User: The target is a polyketide cyclase/dehydrase/lipid transport protein from Kutzneria.

Target sequence: MTEDDAGRPLIHWPAGFTPERADCFCHAETTVPAPPAVVFDVLTDVAAWPSWVPGVSAITHLGGPLRTQCTFDVDMRGERFEVLVAECRPPNRVGWTAIAAEVQVYQSWLLVAARPCTRVITEVVAVGPVAAAYRESRPSWSDNITRHWLHALGMLAEKKVRTS

Starting binder: MSEEEEEIAFMIFRFFYRRRVREYRRSPDPRRKRRYLRRLLFLLLVHASGGGDRDRFMREFRDYLRSNGIDADRVLALARR

In silico complex, binder last:
Amino acid sequence: MTEDDAGRPLIHWPAGFTPERADCFCHAETTVPAPPAVVFDVLTDVAAWPSWVPGVSAITHLGGPLRTQCTFDVDMRGERFEVLVAECRPPNRVGWTAIAAEVQVYQSWLLVAARPCTRVITEVVAVGPVAAAYRESRPSWSDNITRHWLHALGMLAEKKVRTS
Amino acid sequence: MSEEEEEIAFMIFRFFYRRRVREYRRSPDPRRKRRYLRRLLFLLLVHASGGGDRDRFMREFRDYLRSNGIDADRVLALARR
Repeated sequence: MTEDDAGRPLIHWPAGFTPERADCFCHAETTVPAPPAVVFDVLTDVAAWPSWVPGVSAITHLGGPLRTQCTFDVDMRGERFEVLVAECRPPNRVGWTAIAAEVQVYQSWLLVAARPCTRVITEVVAVGPVAAAYRESRPSWSDNITRHWLHALGMLAEKKVRTS
Repeated sequence: MSEEEEEIAFMIFRFFYRRRVREYRRSPDPRRKRRYLRRLLFLLLVHASGGGDRDRFMREFRDYLRSNGIDADRVLALARR
């Protein structure tokens, strides 16, 4: 189930990471001409993120295929995030927390079949002093980062379908 | 708050506070130890603002700190600020 009765994305928000309490919140979505399984496989191939995810320079301590409770570290824009995968339901749903010294992030992804396409929805919550500071000095930063991720995902998934 | 959201929150909190305590115990340097306690406090403040089963979270957290030789009351006193 990916939507509630009102058609809103059915996203699970753990305690402490609700949009109402967030210092930063972002909603972004797009439609990608690829099936959900293709989009999901591109999104969750974490080892490849440095090659296509804007701002990601390294992935370390990744032990295997992505699943619930999988952990790894991400170097992104000069900050190291410790990641814990909180949900992983192929091909429709993945969510994780990403924690650094002064910011904690929860990011959720929903992939909804809209044959022959996928409606890709992502929402991000950030809390902490770094998030609060960015909200004040750079109010569009999370939207820009998230939209770039989403755009790059769409391009890569479409390319994968074309070359298959 | 759904039961699933509460269990996700508990899983996240437990995973990270255990990691912070391990780092604290392994650190030979008082400055690093203080840094890990500050990170532990940051985790607690985020979860304390949540709507989950706080008594369960706090019981497990206090028990874990005690078993690792950490004064839970000292850490919790920092959280009240």

Expert: All structures and binding outcomes here are computed, not measured.

User: Compare a binder carrying Ile8 to Met, Met11 to Phe and Leu43 to Pro with its parent, the starting design. Which binds more tightly?

Expert: The parent, by prediction. In the binder's first helix, Met8 keeps target Pro14 but loses Glu87, and Phe11 trades target Ala86 for Leu84. Proline may distort the second helix, but these mutations cannot be judged separately here.

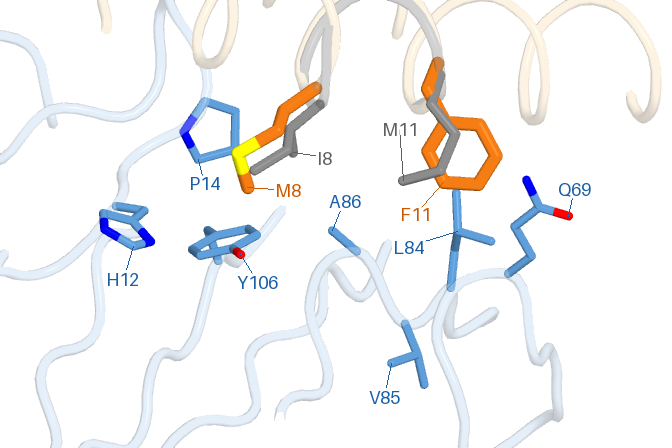
Met11 to Phe and Ile8 to Met near target Pro14, Gln69 and Leu84, with old side chains gray, new ones orange and target residues blue. The close-ups each come from a single predicted structure, whose polar contacts are dashed; the text counts only contacts that most of the models share.

User: Where does Val46 to Phe stand relative to the parent?

Expert: Far behind, in the prediction. This second-helix position keeps target Gly16 and Val127 and exchanges Gln104 for Phe17, while binder Ile12 and Phe42 lose some packing. The ring may fit poorly in this pose.

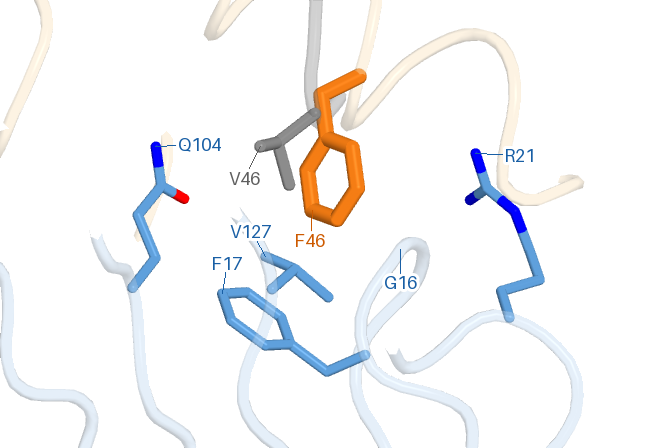
Val46 to Phe beside target Gly16, Phe17, Gln104 and Val127.

User: True or false: Arg19 to Tyr together with Val46 to Phe favors binding.

Expert: True, as modelled, and this mutant becomes the parent. Arg19 formed a salt bridge with target Glu82; Tyr19 packs against Glu82, Ile99 and Ala100 and hydrogen-bonds to the Ala101 backbone. The pose shifts, and binder Phe46 also reaches target Arg21. Since Phe46 alone fares badly, tyrosine makes the difference, perhaps by settling the binder where the ring fits.

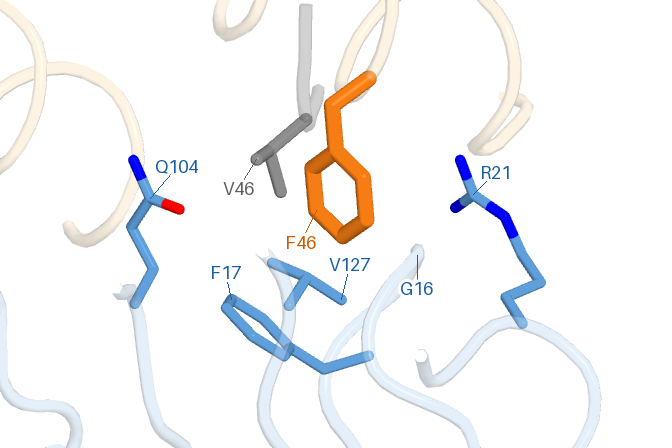
Val46 to Phe among target Gly16, Phe17, Arg21 and Val127.

User: Would Tyr19 to Met make a stronger or weaker binder?

Expert: A weaker one is predicted. Methionine retains only target Ile99. It offers neither a broad ring nor a hydroxyl, which probably explains the lost packing and hydrogen bond.

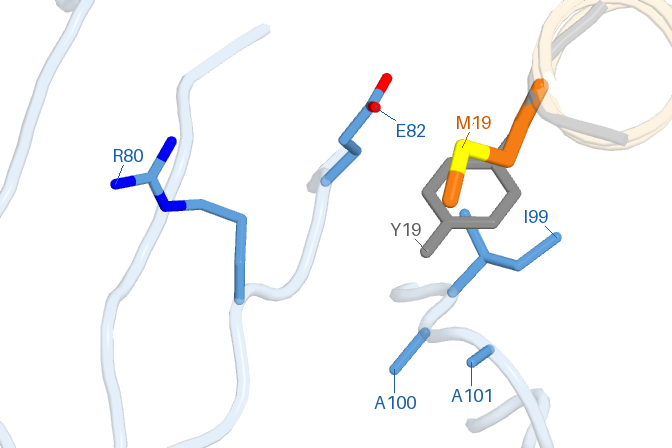
Tyr19 to Met near target Glu82, Ile99, Ala100 and Ala101.

User: Which direction does binding move with Phe42 to Tyr?

Expert: Predicted binding stays about flat, so the parent is kept. Phe42, in the second helix, rests on target Val127, whereas tyrosine only grazes it and nearby residues. The added hydroxyl seems to bring no benefit.

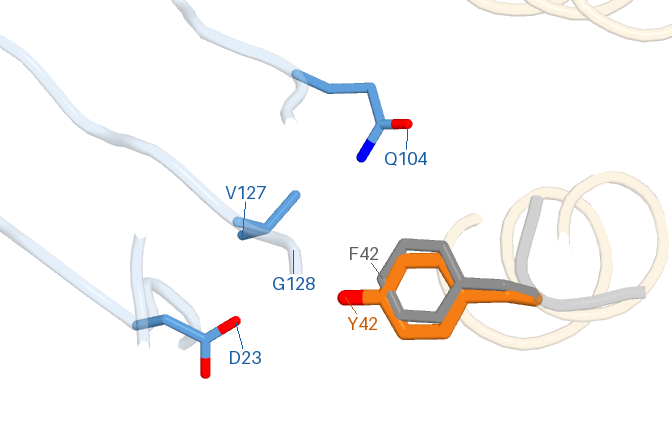
Phe42 to Tyr near target Asp23, Gln104 and Val127.

User: Tell me whether Arg39 to Phe leaves binding better or worse.

Expert: Much worse, by prediction. From the second helix, Arg39 makes a salt bridge with target Glu102 and a hydrogen bond to the Ala101 backbone. Phenylalanine can make neither. The binder adopts a different pose, with Phe39 on target Val83, Leu84, Thr97 and Ile99, suggesting that arginine helps set the orientation.

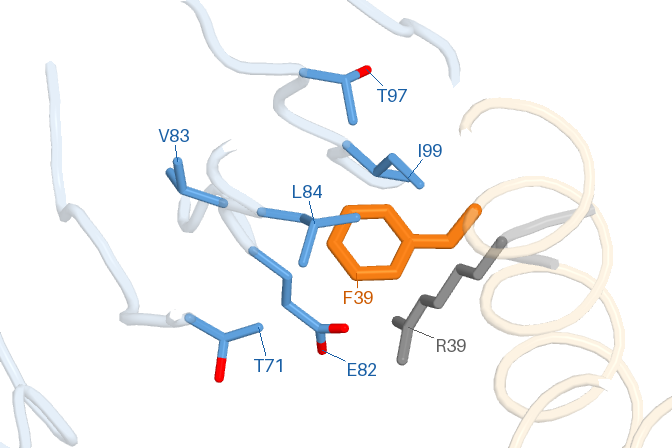
Arg39 to Phe near target Leu84, Thr97 and Ile99, with the old binder laid onto the new pose.

User: Which binds more tightly, the parent or a mutant with Arg20 to Tyr and Gly50 to Lys?

Expert: The prediction favors the parent. Tyr20 keeps target Ile99 but swaps arginine's hydrogen bonds to the Ala100 and Ala101 backbone for one to Gln104. Binder Arg39 also loses its polar contacts. Loop position 50 only skims the target with either residue, though either mutation could be responsible.

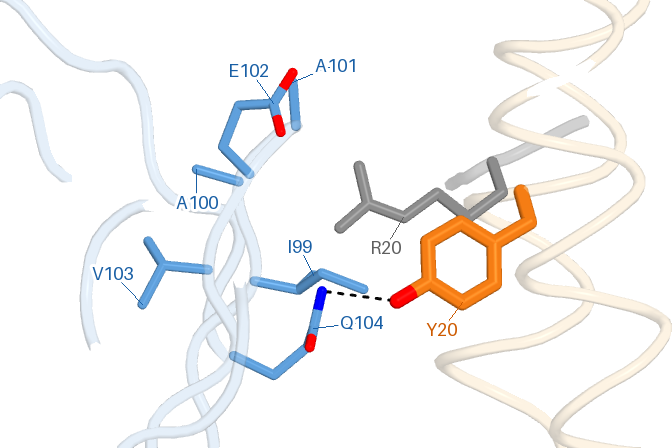
Arg20 to Tyr beside target Ile99, Ala100, Ala101 and Gln104.

User: Where does Arg22 to Tyr with Phe46 to Tyr stand?

Expert: Far behind the parent in the prediction, with no reliable pose. The mutations remove Arg22's salt bridge to target Glu82 and add a hydroxyl to a ring that lay against target Phe17 and Val127. Either might be costly, but the new contacts are unknown.

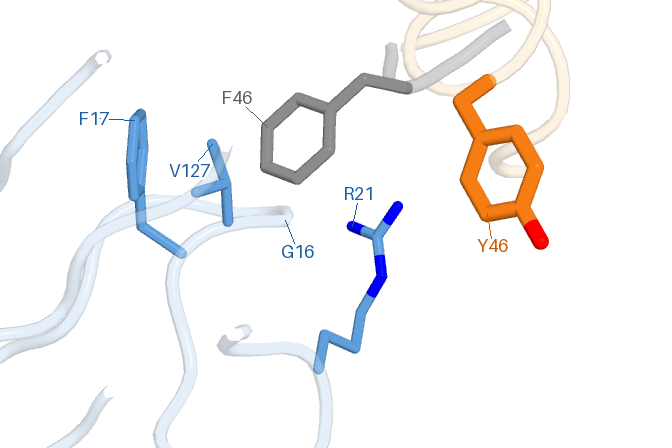
Phe46 to Tyr near target Phe17, Arg21 and Val127, with the mutant laid onto the parent's pose.

User: True or false: Phe16 to Val favors binding.

Expert: False; it is expected to weaken binding. From the first helix, Phe16 spans target Phe17, Thr97, Ile99 and Gln104. Valine reaches only the last two and is probably too small for this largely nonpolar patch.

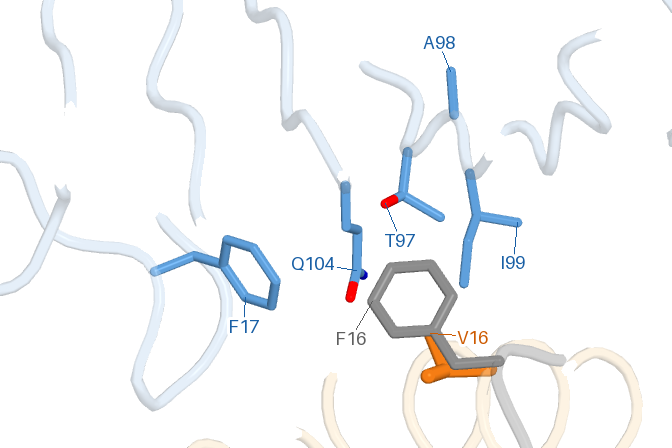
Phe16 to Val near target Phe17, Thr97, Ile99 and Gln104.

User: Would Ile8 to Met alone give a stronger or weaker binder?

Expert: Stronger, as modelled, and it becomes the parent. In the current pose Ile8 only brushes target Pro14 and Ala86, while the longer, flexible methionine packs against His12, Pro14 and Tyr106. Its earlier poor showing may reflect the accompanying mutations or the earlier pose.

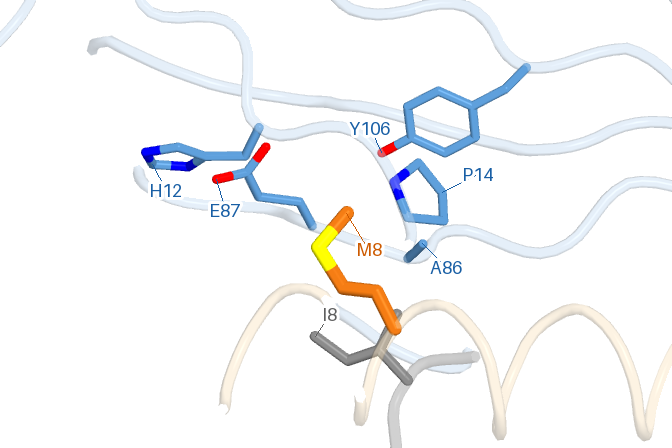
Ile8 to Met beside target His12, Pro14 and Tyr106.

User: Which way does binding move with Phe46 to Met?

Expert: Downward, by prediction. Methionine holds target Val127 but loses Phe17 and Arg21, including the backbone hydrogen bond. With binder Tyr19 in place, the ring appears to bridge this site better.

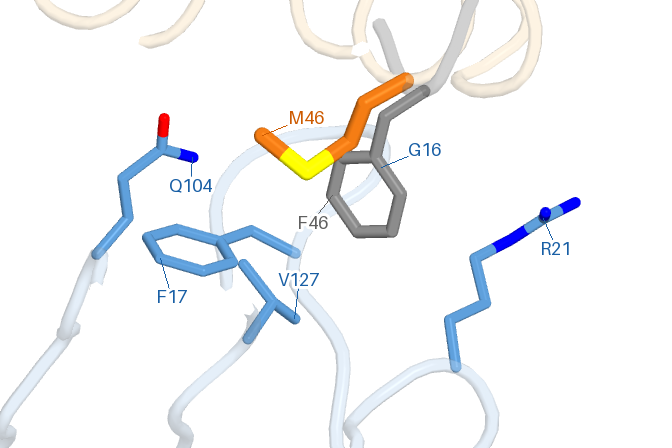
Phe46 to Met near target Phe17, Arg21 and Val127.

User: Does Glu4 to Arg leave binding better or worse?

Expert: Neither; predicted binding is about equal, and the parent stays. Near the binder's N-terminus, Glu4 pairs with target Arg89 but sits close to the like-charged Glu87. Arginine instead packs on and hydrogen-bonds to target His12, so gains and losses may cancel.

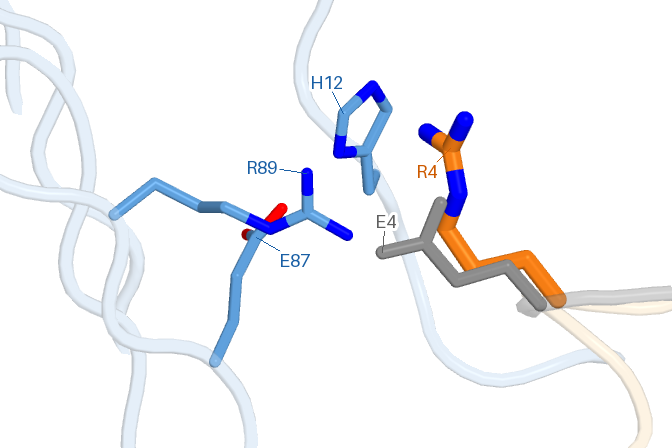
Glu4 to Arg near target His12, Glu87 and Arg89.

User: Compare the parent with a mutant carrying Glu6 to Asp, Phe16 to Ser and Leu43 to Lys. Which binds more tightly?

Expert: The parent, by a wide predicted margin. Ser16 and Lys43 both hydrogen-bond to target Gln104, but Phe16's packing is gone, and Asp6 loses a faint touch on target Ala15. The missing ring is a likely cause, given the valine result, though the other mutations may contribute.

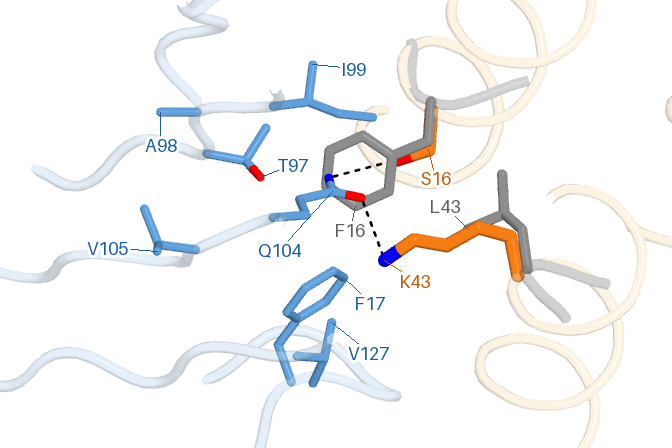
Phe16 to Ser and Leu43 to Lys near target Phe17, Ile99 and Gln104.

User: Where does Arg20 to Ser stand against the parent?

Expert: Behind it, as computed. Serine makes no lasting contact, apparently too short to reach target Ile99 or the Ala100 and Ala101 backbone. Binder Arg39 also loses its salt bridge to target Glu102, as it did in the Tyr20 mutant, so Arg20 may help position it.

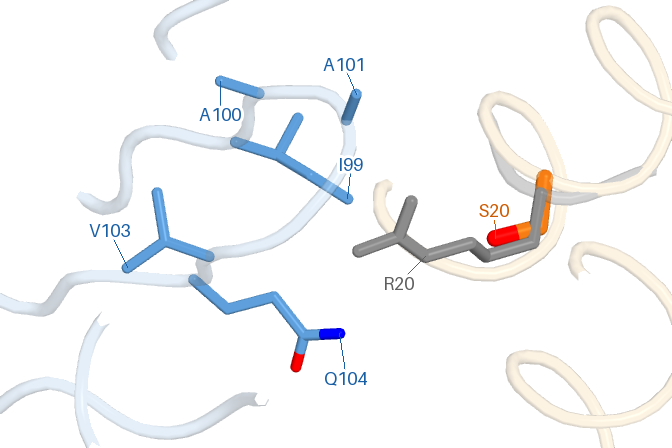
Arg20 to Ser near target Ile99, Ala100 and Ala101.

User: True or false: Ala9 to Met with Phe15 to Pro favors binding.

Expert: False; predicted binding is far worse, and no dependable pose emerges. Ala9 sat against target Pro14 and Ala15, while Phe15 covered strand residues including Leu84, Thr97 and Ile99. Proline removes that ring and may bend the first helix, and methionine could crowd the target's loop. Their effects cannot be separated.

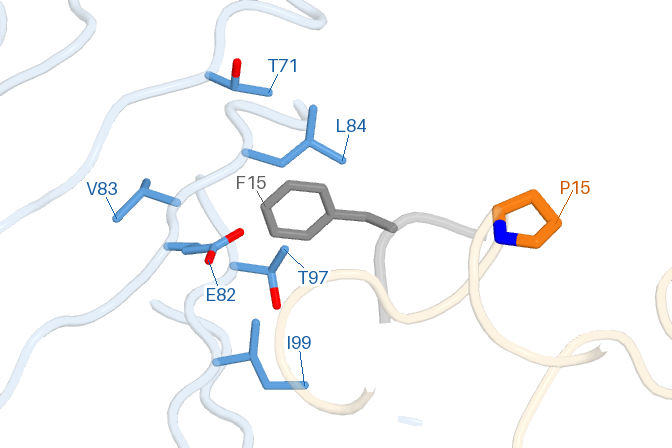
Phe15 to Pro near target Leu84, Thr97 and Ile99, with the mutant laid onto the parent's pose.

User: Would Glu6 to Arg, His47 to Phe and Arg66 to Glu make a stronger or weaker binder?

Expert: Stronger, by prediction, and all three are kept. His47, in the second helix, had no stable contact, but Phe47 packs against target Phe17. Position 6 still only grazes target Ala15, and position 66, in the third helix, stays off the interface. The aromatic contact is a plausible explanation, but no mutant isolates it.

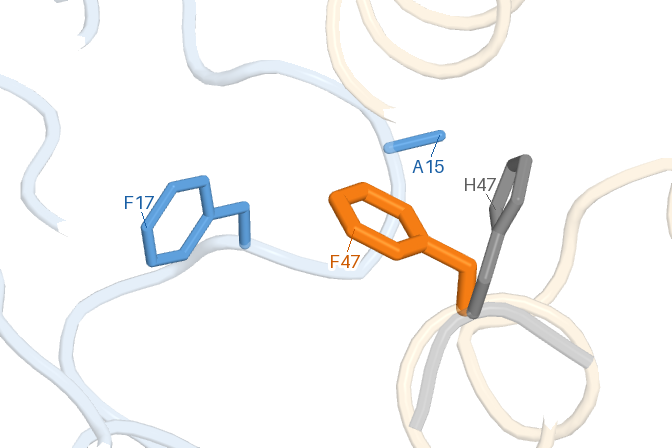
His47 to Phe near target Ala15 and Phe17.

User: Which design is best overall, and what does this target want?

Expert: That last mutant, which has a confidently modelled interface and is predicted to bind far better than the start. It carries Glu6 to Arg, Ile8 to Met, Arg19 to Tyr, Val46 to Phe, His47 to Phe and Arg66 to Glu.

Final sequence: MSEEEREMAFMIFRFFYRYRVREYRRSPDPRRKRRYLRRLLFLLLFFASGGGDRDRFMREFRDYLESNGIDADRVLALARR

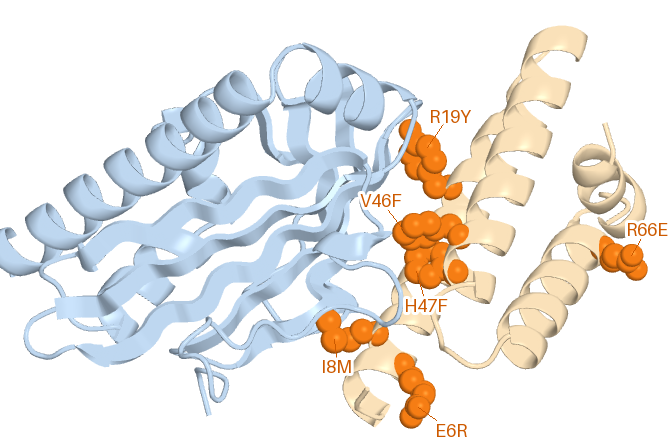
The final complex, with the target pale blue, the binder pale orange and side chains that differ from the start as orange spheres.

The predictions favor a first helix that lays large nonpolar side chains on the target: Met8 against Pro14 and Tyr106, and Ile12, Phe15 and Phe16 across the strands around Thr97. They favor binder Tyr19, Arg20 and Arg39 for hydrogen bonds to the target backbone at Ala100 and Ala101, with Arg39 also pairing with target Glu102. On the second helix, they favor Phe46 beside target Phe17, provided Tyr19 is present, and possibly Phe47 too.

Binder positions 4 and 42 tolerate the alternatives tried. The predictions argue against shrinking Phe16, replacing Tyr19 or Phe46 with methionine, giving up Arg20 or Arg39 and, less certainly, putting proline in either contact helix.